Designing a nanobody against an ABM domain-containing protein

The target is an ABM domain-containing protein from Chloroflexota: MIAVIVKFQVKDEVKKQLANVDVARKHIQKVVEGCRNIPGLREKFFIMDPETYAQGAMLIWESREQFEEYMKSEEYQETVLDICEGDPSVEVYVHTANLIDGVLI

The starting nanobody (the binder), numbered sequentially along its chain: QVQLVESGGGLVQAGGSLRLSCAASGSISNIISTGWYRQAPGKQRELVATIYAAGRIKYADSVKGRFTISRDNAKNTVYLQMNSLKPEDTAVYYCRHLLFQSNRQQPYWGQGTQVTVSS

Folding the sequences together gives this model.
């Protein structure tokens, strides 16, 4: 399994739209629904920088190959590349262990 | 390492056409997007056109209907057909690939080709 960190700044026009709470809520719901059927995606932790509003996620994937196919998909294009100011930061690591509520998994 | 080489720039009269080419060489894997950017003197570099890996194409509003991006995957080459050129299209045009290599997503740029449109 691999761990992936994705971080990006959103375009100013997107920031303005997401400043509306109802728009932001609908956006998150749509992104979550898009993630439900992605092959090999095990876990996704949505994260945001509260000072810069940079968006991101920490992801756990079954395989590197499945993550590589995701990066070439319409889902990655629509939810990351289309709304990204500049280029996203993408970093891949080997996922070695998971500790959940004091239990090693 | 990836190397991008642009060609096809030059001087052209307003209303004319040019075709830019970008040949990619070296070890290329996992192309996320490929396209063209331009930078006019005193301005920031801006997107002209891009092709995403899934096949969707995006154009800047200022070039829609006049410019066409295409790709030949067998030759690792991307093209920009520029028609109905205007003086405001004058810029250095850069080829760009967004790749996923060595556990990172990173852009790769060519050195640029000058396009000059005279009135």

All structures and effects here are computed, not measured, with each effect drawn from a comparison of modelled interfaces.

What does N30L/R56E/R96S do to the starting binder, the first template? Binder N30 hydrogen-bonds to target E68, while R56 and R96 form salt bridges with target D82 and D87.

Prediction: This step is predicted to destabilize the complex. L30 touches E68 and K72 without a hydrogen bond, S96 has no steady partner, and E56 sits near the like-charged D82. Losing both arginines beside acidic residues probably hurts.

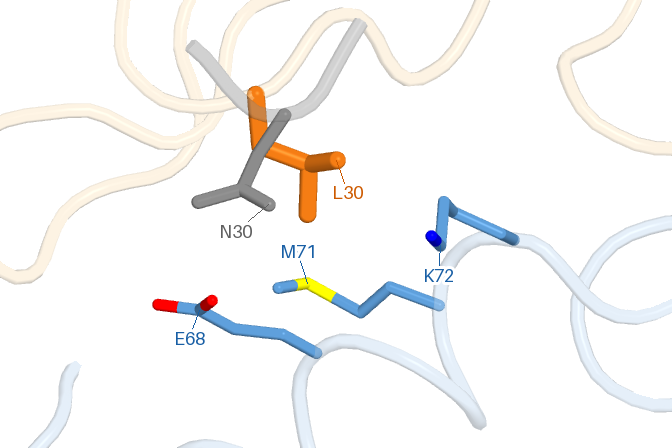
N30L near target E68, M71 and K72, with the old side chain gray, the new one orange and target residues blue. Only one of the repeated predictions is pictured each time, with dashes for its possible hydrogen bonds; some don't hold up in repeat predictions, and the text doesn't count them.

What about F100E/Q105V, in CDR3? Binder F100 nestles among target R64, F67, E68, M71, V90 and V92. Q105 touches target M71, Y76 and V90 and hydrogen-bonds to Y76.

Prediction: The pair is computed to be unfavorable. E100 forms a salt bridge with R64 but lies near E68 and leaves most of the ring's contacts unfilled. V105 trades the Y76 bond for a backbone bond to V90. A charge likely suits F100's largely nonpolar site poorly.

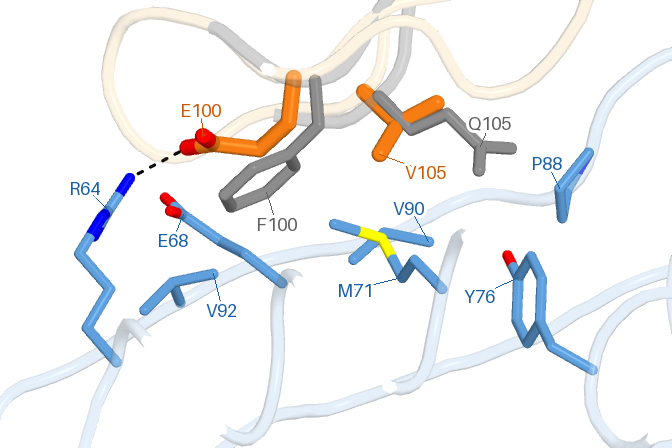
F100E/Q105V with target R64, E68, M71, Y76 and V90.

How does I31V/L99I/Q105L fare? Binder I31 only grazes target K72, L99 has no steady partner, and Q105 holds its bond to target Y76.

Prediction: These edits are predicted to stabilize the complex, and they form the new template. L105 rests against target P88 and V90, while V31 and I99 add no contacts. Binder I32, K58 and L98 gain contacts with target L81, D82 and D87, respectively, though R104 loses its salt bridge to target E91. Better nonpolar packing may contribute, but no edit is isolated.

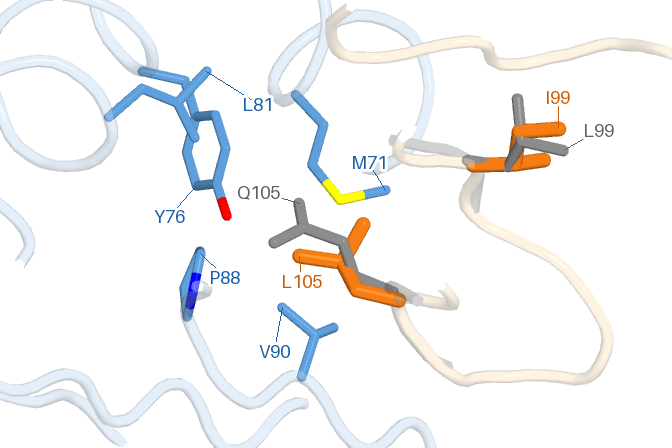
Q105L/L99I with target M71, Y76, L81, P88 and V90.

What follows from S33T/N103G? Binder S33, in CDR1, makes no steady contact. N103 hydrogen-bonds to target R64 and pairs backbone to backbone with target V92.

Prediction: The computed effect is neutral, so the template stays. T33 reaches target L81 and binder CDR2 gains contacts, but G103 loses both bonds. The gains and losses may cancel.

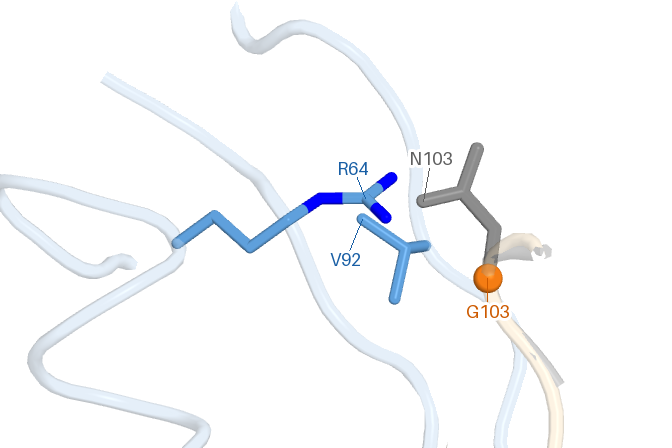
N103G with target R64 and V92.

And S33A/A54R? Binder S33 has no steady partner, and A54, in CDR2, lies against target E74.

Prediction: The step is predicted to destabilize the complex. A33 adds no contact. R54 leaves E74 for target K72 and a salt bridge with E69, and binder I32 loses target L81. The long side chain may unsettle the fit by more than its salt bridge repays.

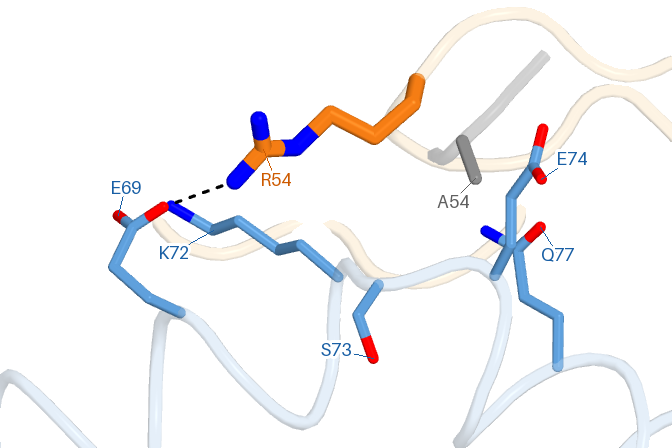
A54R with target E69, K72 and E74.

What happens with Y52S/F100Y? Binder Y52 covers target Q77 and L81, and F100 occupies its site around target F67 and M71.

Prediction: This combination is computed to be strongly unfavorable. S52 hydrogen-bonds to Q77 but loses L81, as does binder I32. Y100 hydrogen-bonds to target R64 but loses F67 and V90. The new polar bonds seem a poor exchange for nonpolar burial.

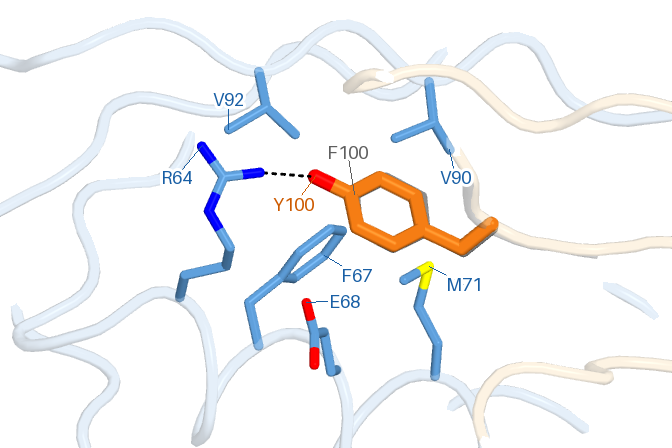
F100Y with target R64, F67, M71, V90 and V92.

How does CDR3 respond to F100T/S102T/L105I? Binder F100 spans a target helix and strand, S102 brushes target R64, and L105 meets target P88 and V90.

Prediction: The edits are predicted to destabilize the complex greatly. The binder cannot be placed reliably, so there are no new contacts to interpret. Removing the large ring is a plausible but unproven cause.

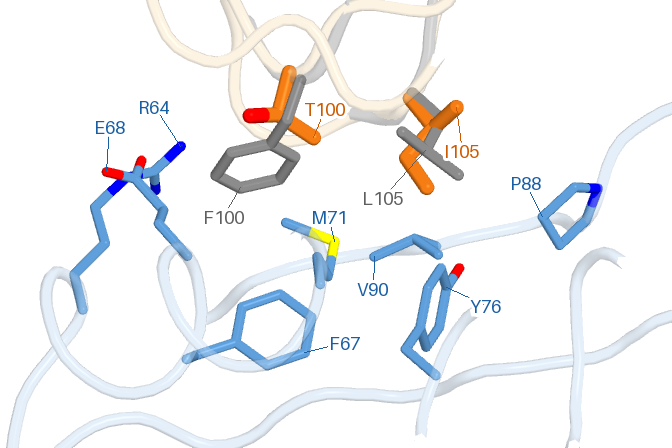
F100T/L105I with target F67, M71, P88 and V90.

What does R56Y/F100W/R104N bring? Binder R56 touches target Q77 and pairs with D82, F100 fills its usual site, and R104 lies along target E91.

Prediction: The computed result is unfavorable. Y56 loses the salt bridge and N104 loses E91. W100 keeps most of the ring's contacts and hydrogen-bonds to target E68, but binder N103 loses its backbone pairing with target V92. The bigger ring may displace the loop, although either lost arginine could also matter.

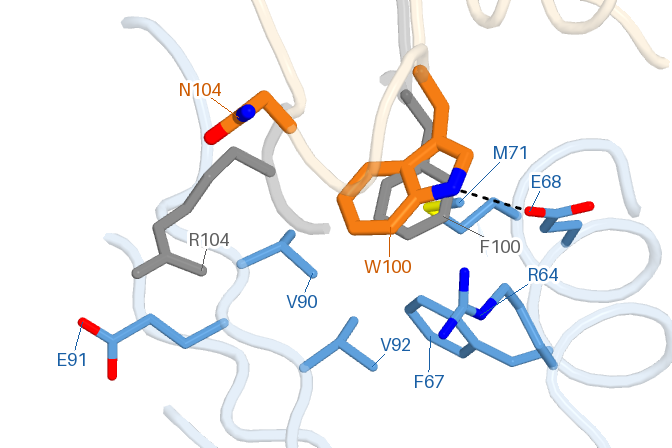
F100W/R104N with target F67, E68, M71, E91 and V92.

What is the effect of A53R/R104L? Binder A53 sits against target K72, and R104 against target E91.

Prediction: Together they are predicted to destabilize the complex. Both contacts persist, but R53 puts a positive charge beside K72 and L104 removes one beside E91. Poorer charge matching is the likely reason.

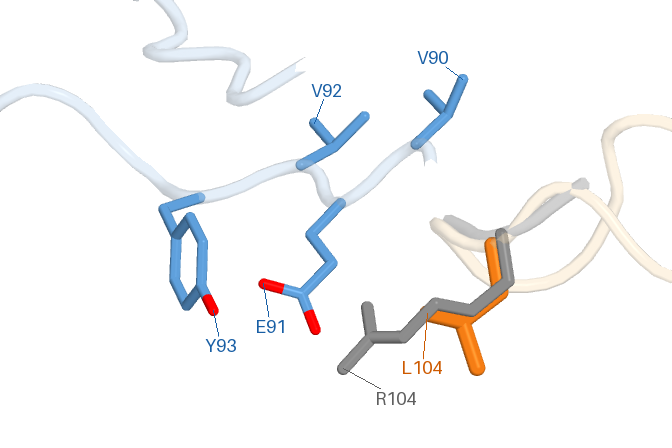
R104L with target V90, E91, V92 and Y93.

How about Y52M/L105Y? Binder Y52 contacts target Q77 and L81, and L105 contacts target P88 and V90.

Prediction: The step is computed to be highly unfavorable. M52 keeps both partners, and Y105 adds target M71 and a hydrogen bond to Y76. Binder I32 loses Y76 and R56 shifts against Q77, but the contacts do not explain so large a penalty.

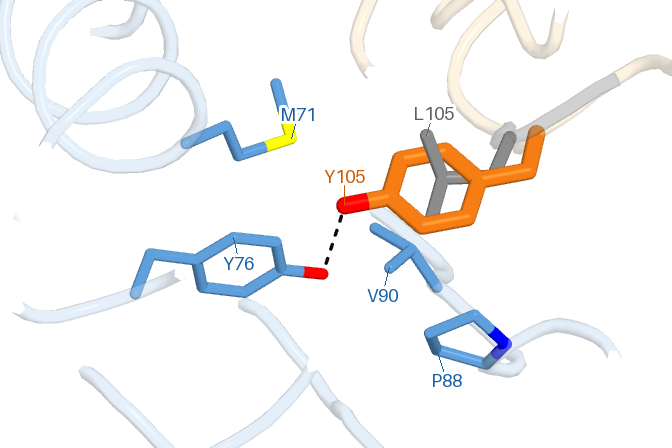
L105Y with target M71, Y76, P88 and V90.

What comes of K58D/L98Y/N103M? Binder K58 pairs with target D82 while lying near target K11. L98 touches target D87, and N103 bonds to target R64 and V92.

Prediction: These changes are predicted to destabilize the complex severely, leaving no trustworthy binding arrangement. An acid near D82 and a side chain unable to replace asparagine's bond to R64 are possible causes.

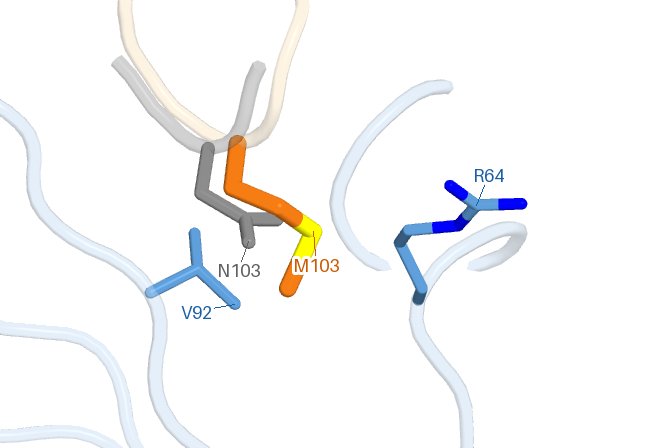
N103M with target R64 and V92.

Where does K58N/L105G/P107G lead? Binder K58 has its salt bridge to target D82, L105 leans on target P88 and V90, and P107 skims target D87.

Prediction: The outcome is computed to be very unfavorable. All three new residues make only marginal contact. The glycines probably cost nonpolar packing and loosen CDR3.

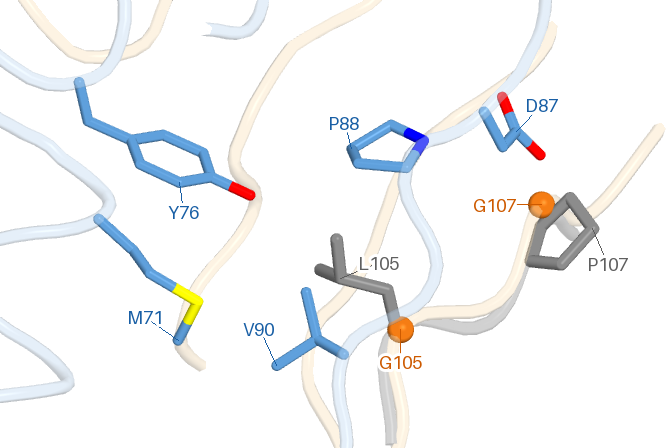
L105G/P107G with target D87, P88 and V90.

What does A54K/N103I do? Binder A54 touches target E74, and N103 bonds to target R64 and the V92 backbone.

Prediction: The pair is predicted to destabilize the complex sharply. K54, like arginine earlier, reaches target E69 and K72 while binder I32 loses target L81. I103 keeps the V92 pairing but not the R64 bond. A long residue at 54 and the missing polar group at 103 may both contribute.

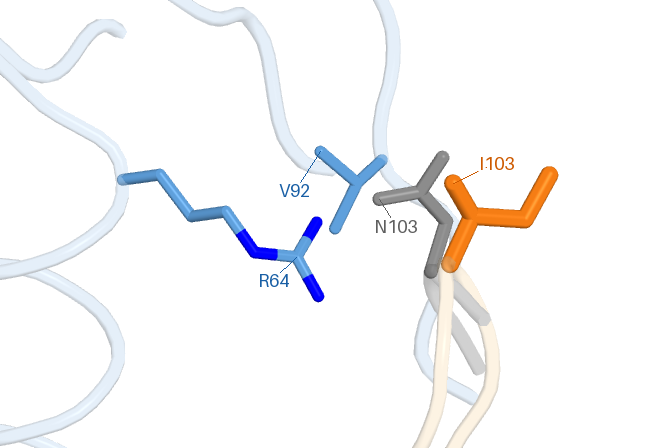
N103I with target R64 and V92.

How does S33T/Q106Y turn out? Neither binder S33 nor Q106 steadily touches the target.

Prediction: This step is computed to be favorable and gives the new template. T33 meets target L81, while Y106 makes no steady contact. Binder Y52 bonds to the L81 backbone, A54 touches target S73, and R56 gains a backbone hydrogen bond with target Q77. The same gains accompanied S33T/N103G, suggesting that threonine helps seat CDR2, though Y106 may act indirectly.

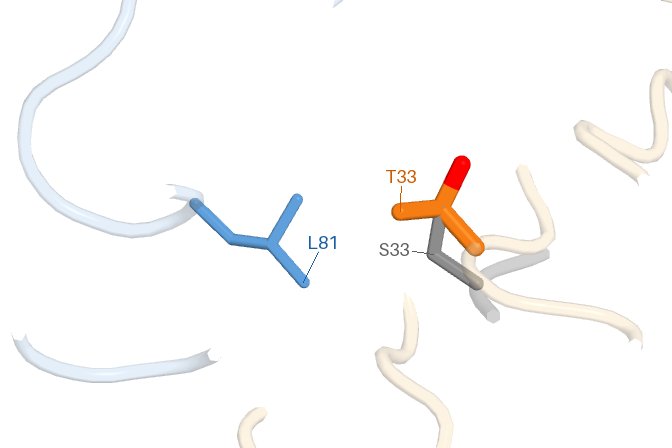
S33T with target L81.

What about T34M/K58N? Binder T34 has no steady partner, and K58 lies between an attraction to target D82 and a repulsion from target K11.

Prediction: The edits are predicted to stabilize the complex and are carried into the template. Neither new residue steadily contacts the target, but binder G55 gains a backbone hydrogen bond with target Q77. Relief of the repulsion may offset the lost salt bridge, or M34 may act from within the nanobody. The earlier penalty with K58N thus more likely came from the glycines.

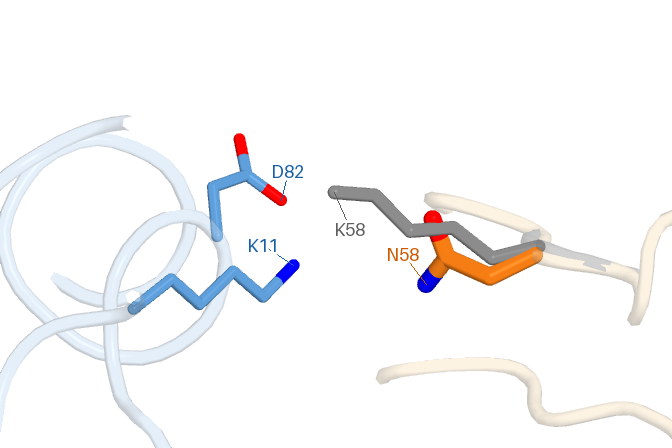
K58N with target K11 and D82.

And A54V/L105T? Binder A54 now fits against target S73, E74 and Q77, and L105 against target P88 and V90.

Prediction: The change is computed to be strongly unfavorable. V54 loses Q77, and the backbone-involving bonds of binder Y52, G55 and R56 disappear. T105 keeps V90 and hydrogen-bonds to the P88 backbone. Valine may crowd CDR2 out of position, while threonine offers less nonpolar surface than leucine.

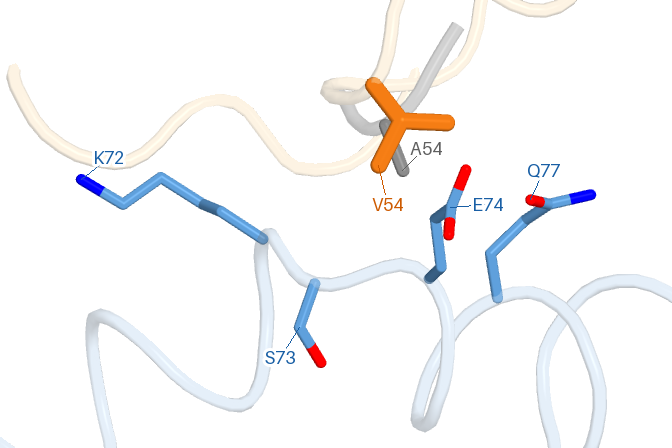
A54V with target S73, E74 and Q77.

The best design carries I31V/S33T/T34M/K58N/L99I/Q105L/Q106Y. It has a confidently modelled interface and is predicted to be far more favorable than the start: QVQLVESGGGLVQAGGSLRLSCAASGSISNVITMGWYRQAPGKQRELVATIYAAGRINYADSVKGRFTISRDNAKNTVYLQMNSLKPEDTAVYYCRHLIFQSNRLYPYWGQGTQVTVSS

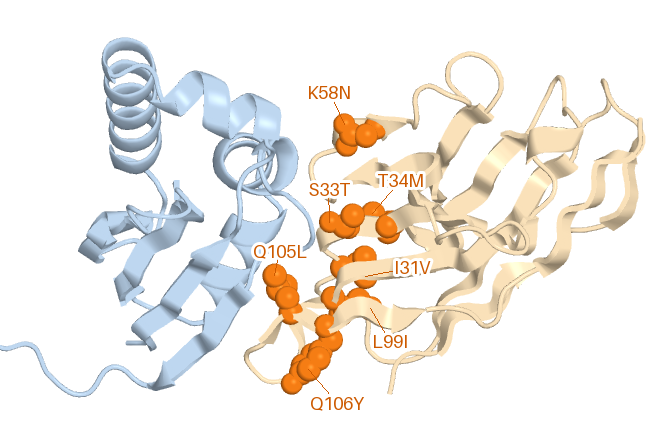
The final complex, with the target pale blue, the binder pale orange and side chains that differ from the start as orange spheres.

What does this target want from a binder? Since every step combines edits, each preference is an inference. In CDR3, the predictions favor phenylalanine at 100 against target F67, M71, V90 and V92, asparagine at 103 for R64 and the V92 backbone, and leucine at 105 over P88 and V90. Around target L81 and Q77, they favor binder I32, T33 and Y52, with a small alanine at 54. They also favor arginines at 56, 96 and 104 facing target D82, D87 and E91, while a neutral residue can serve at 58.

The predictions discourage polar or bulkier replacements for binder F100, larger side chains at 54, glycines at 105 and 107 together, and like charges beside target K72 or D82. In these models, a new hydrogen bond or salt bridge seldom makes up for disturbed packing.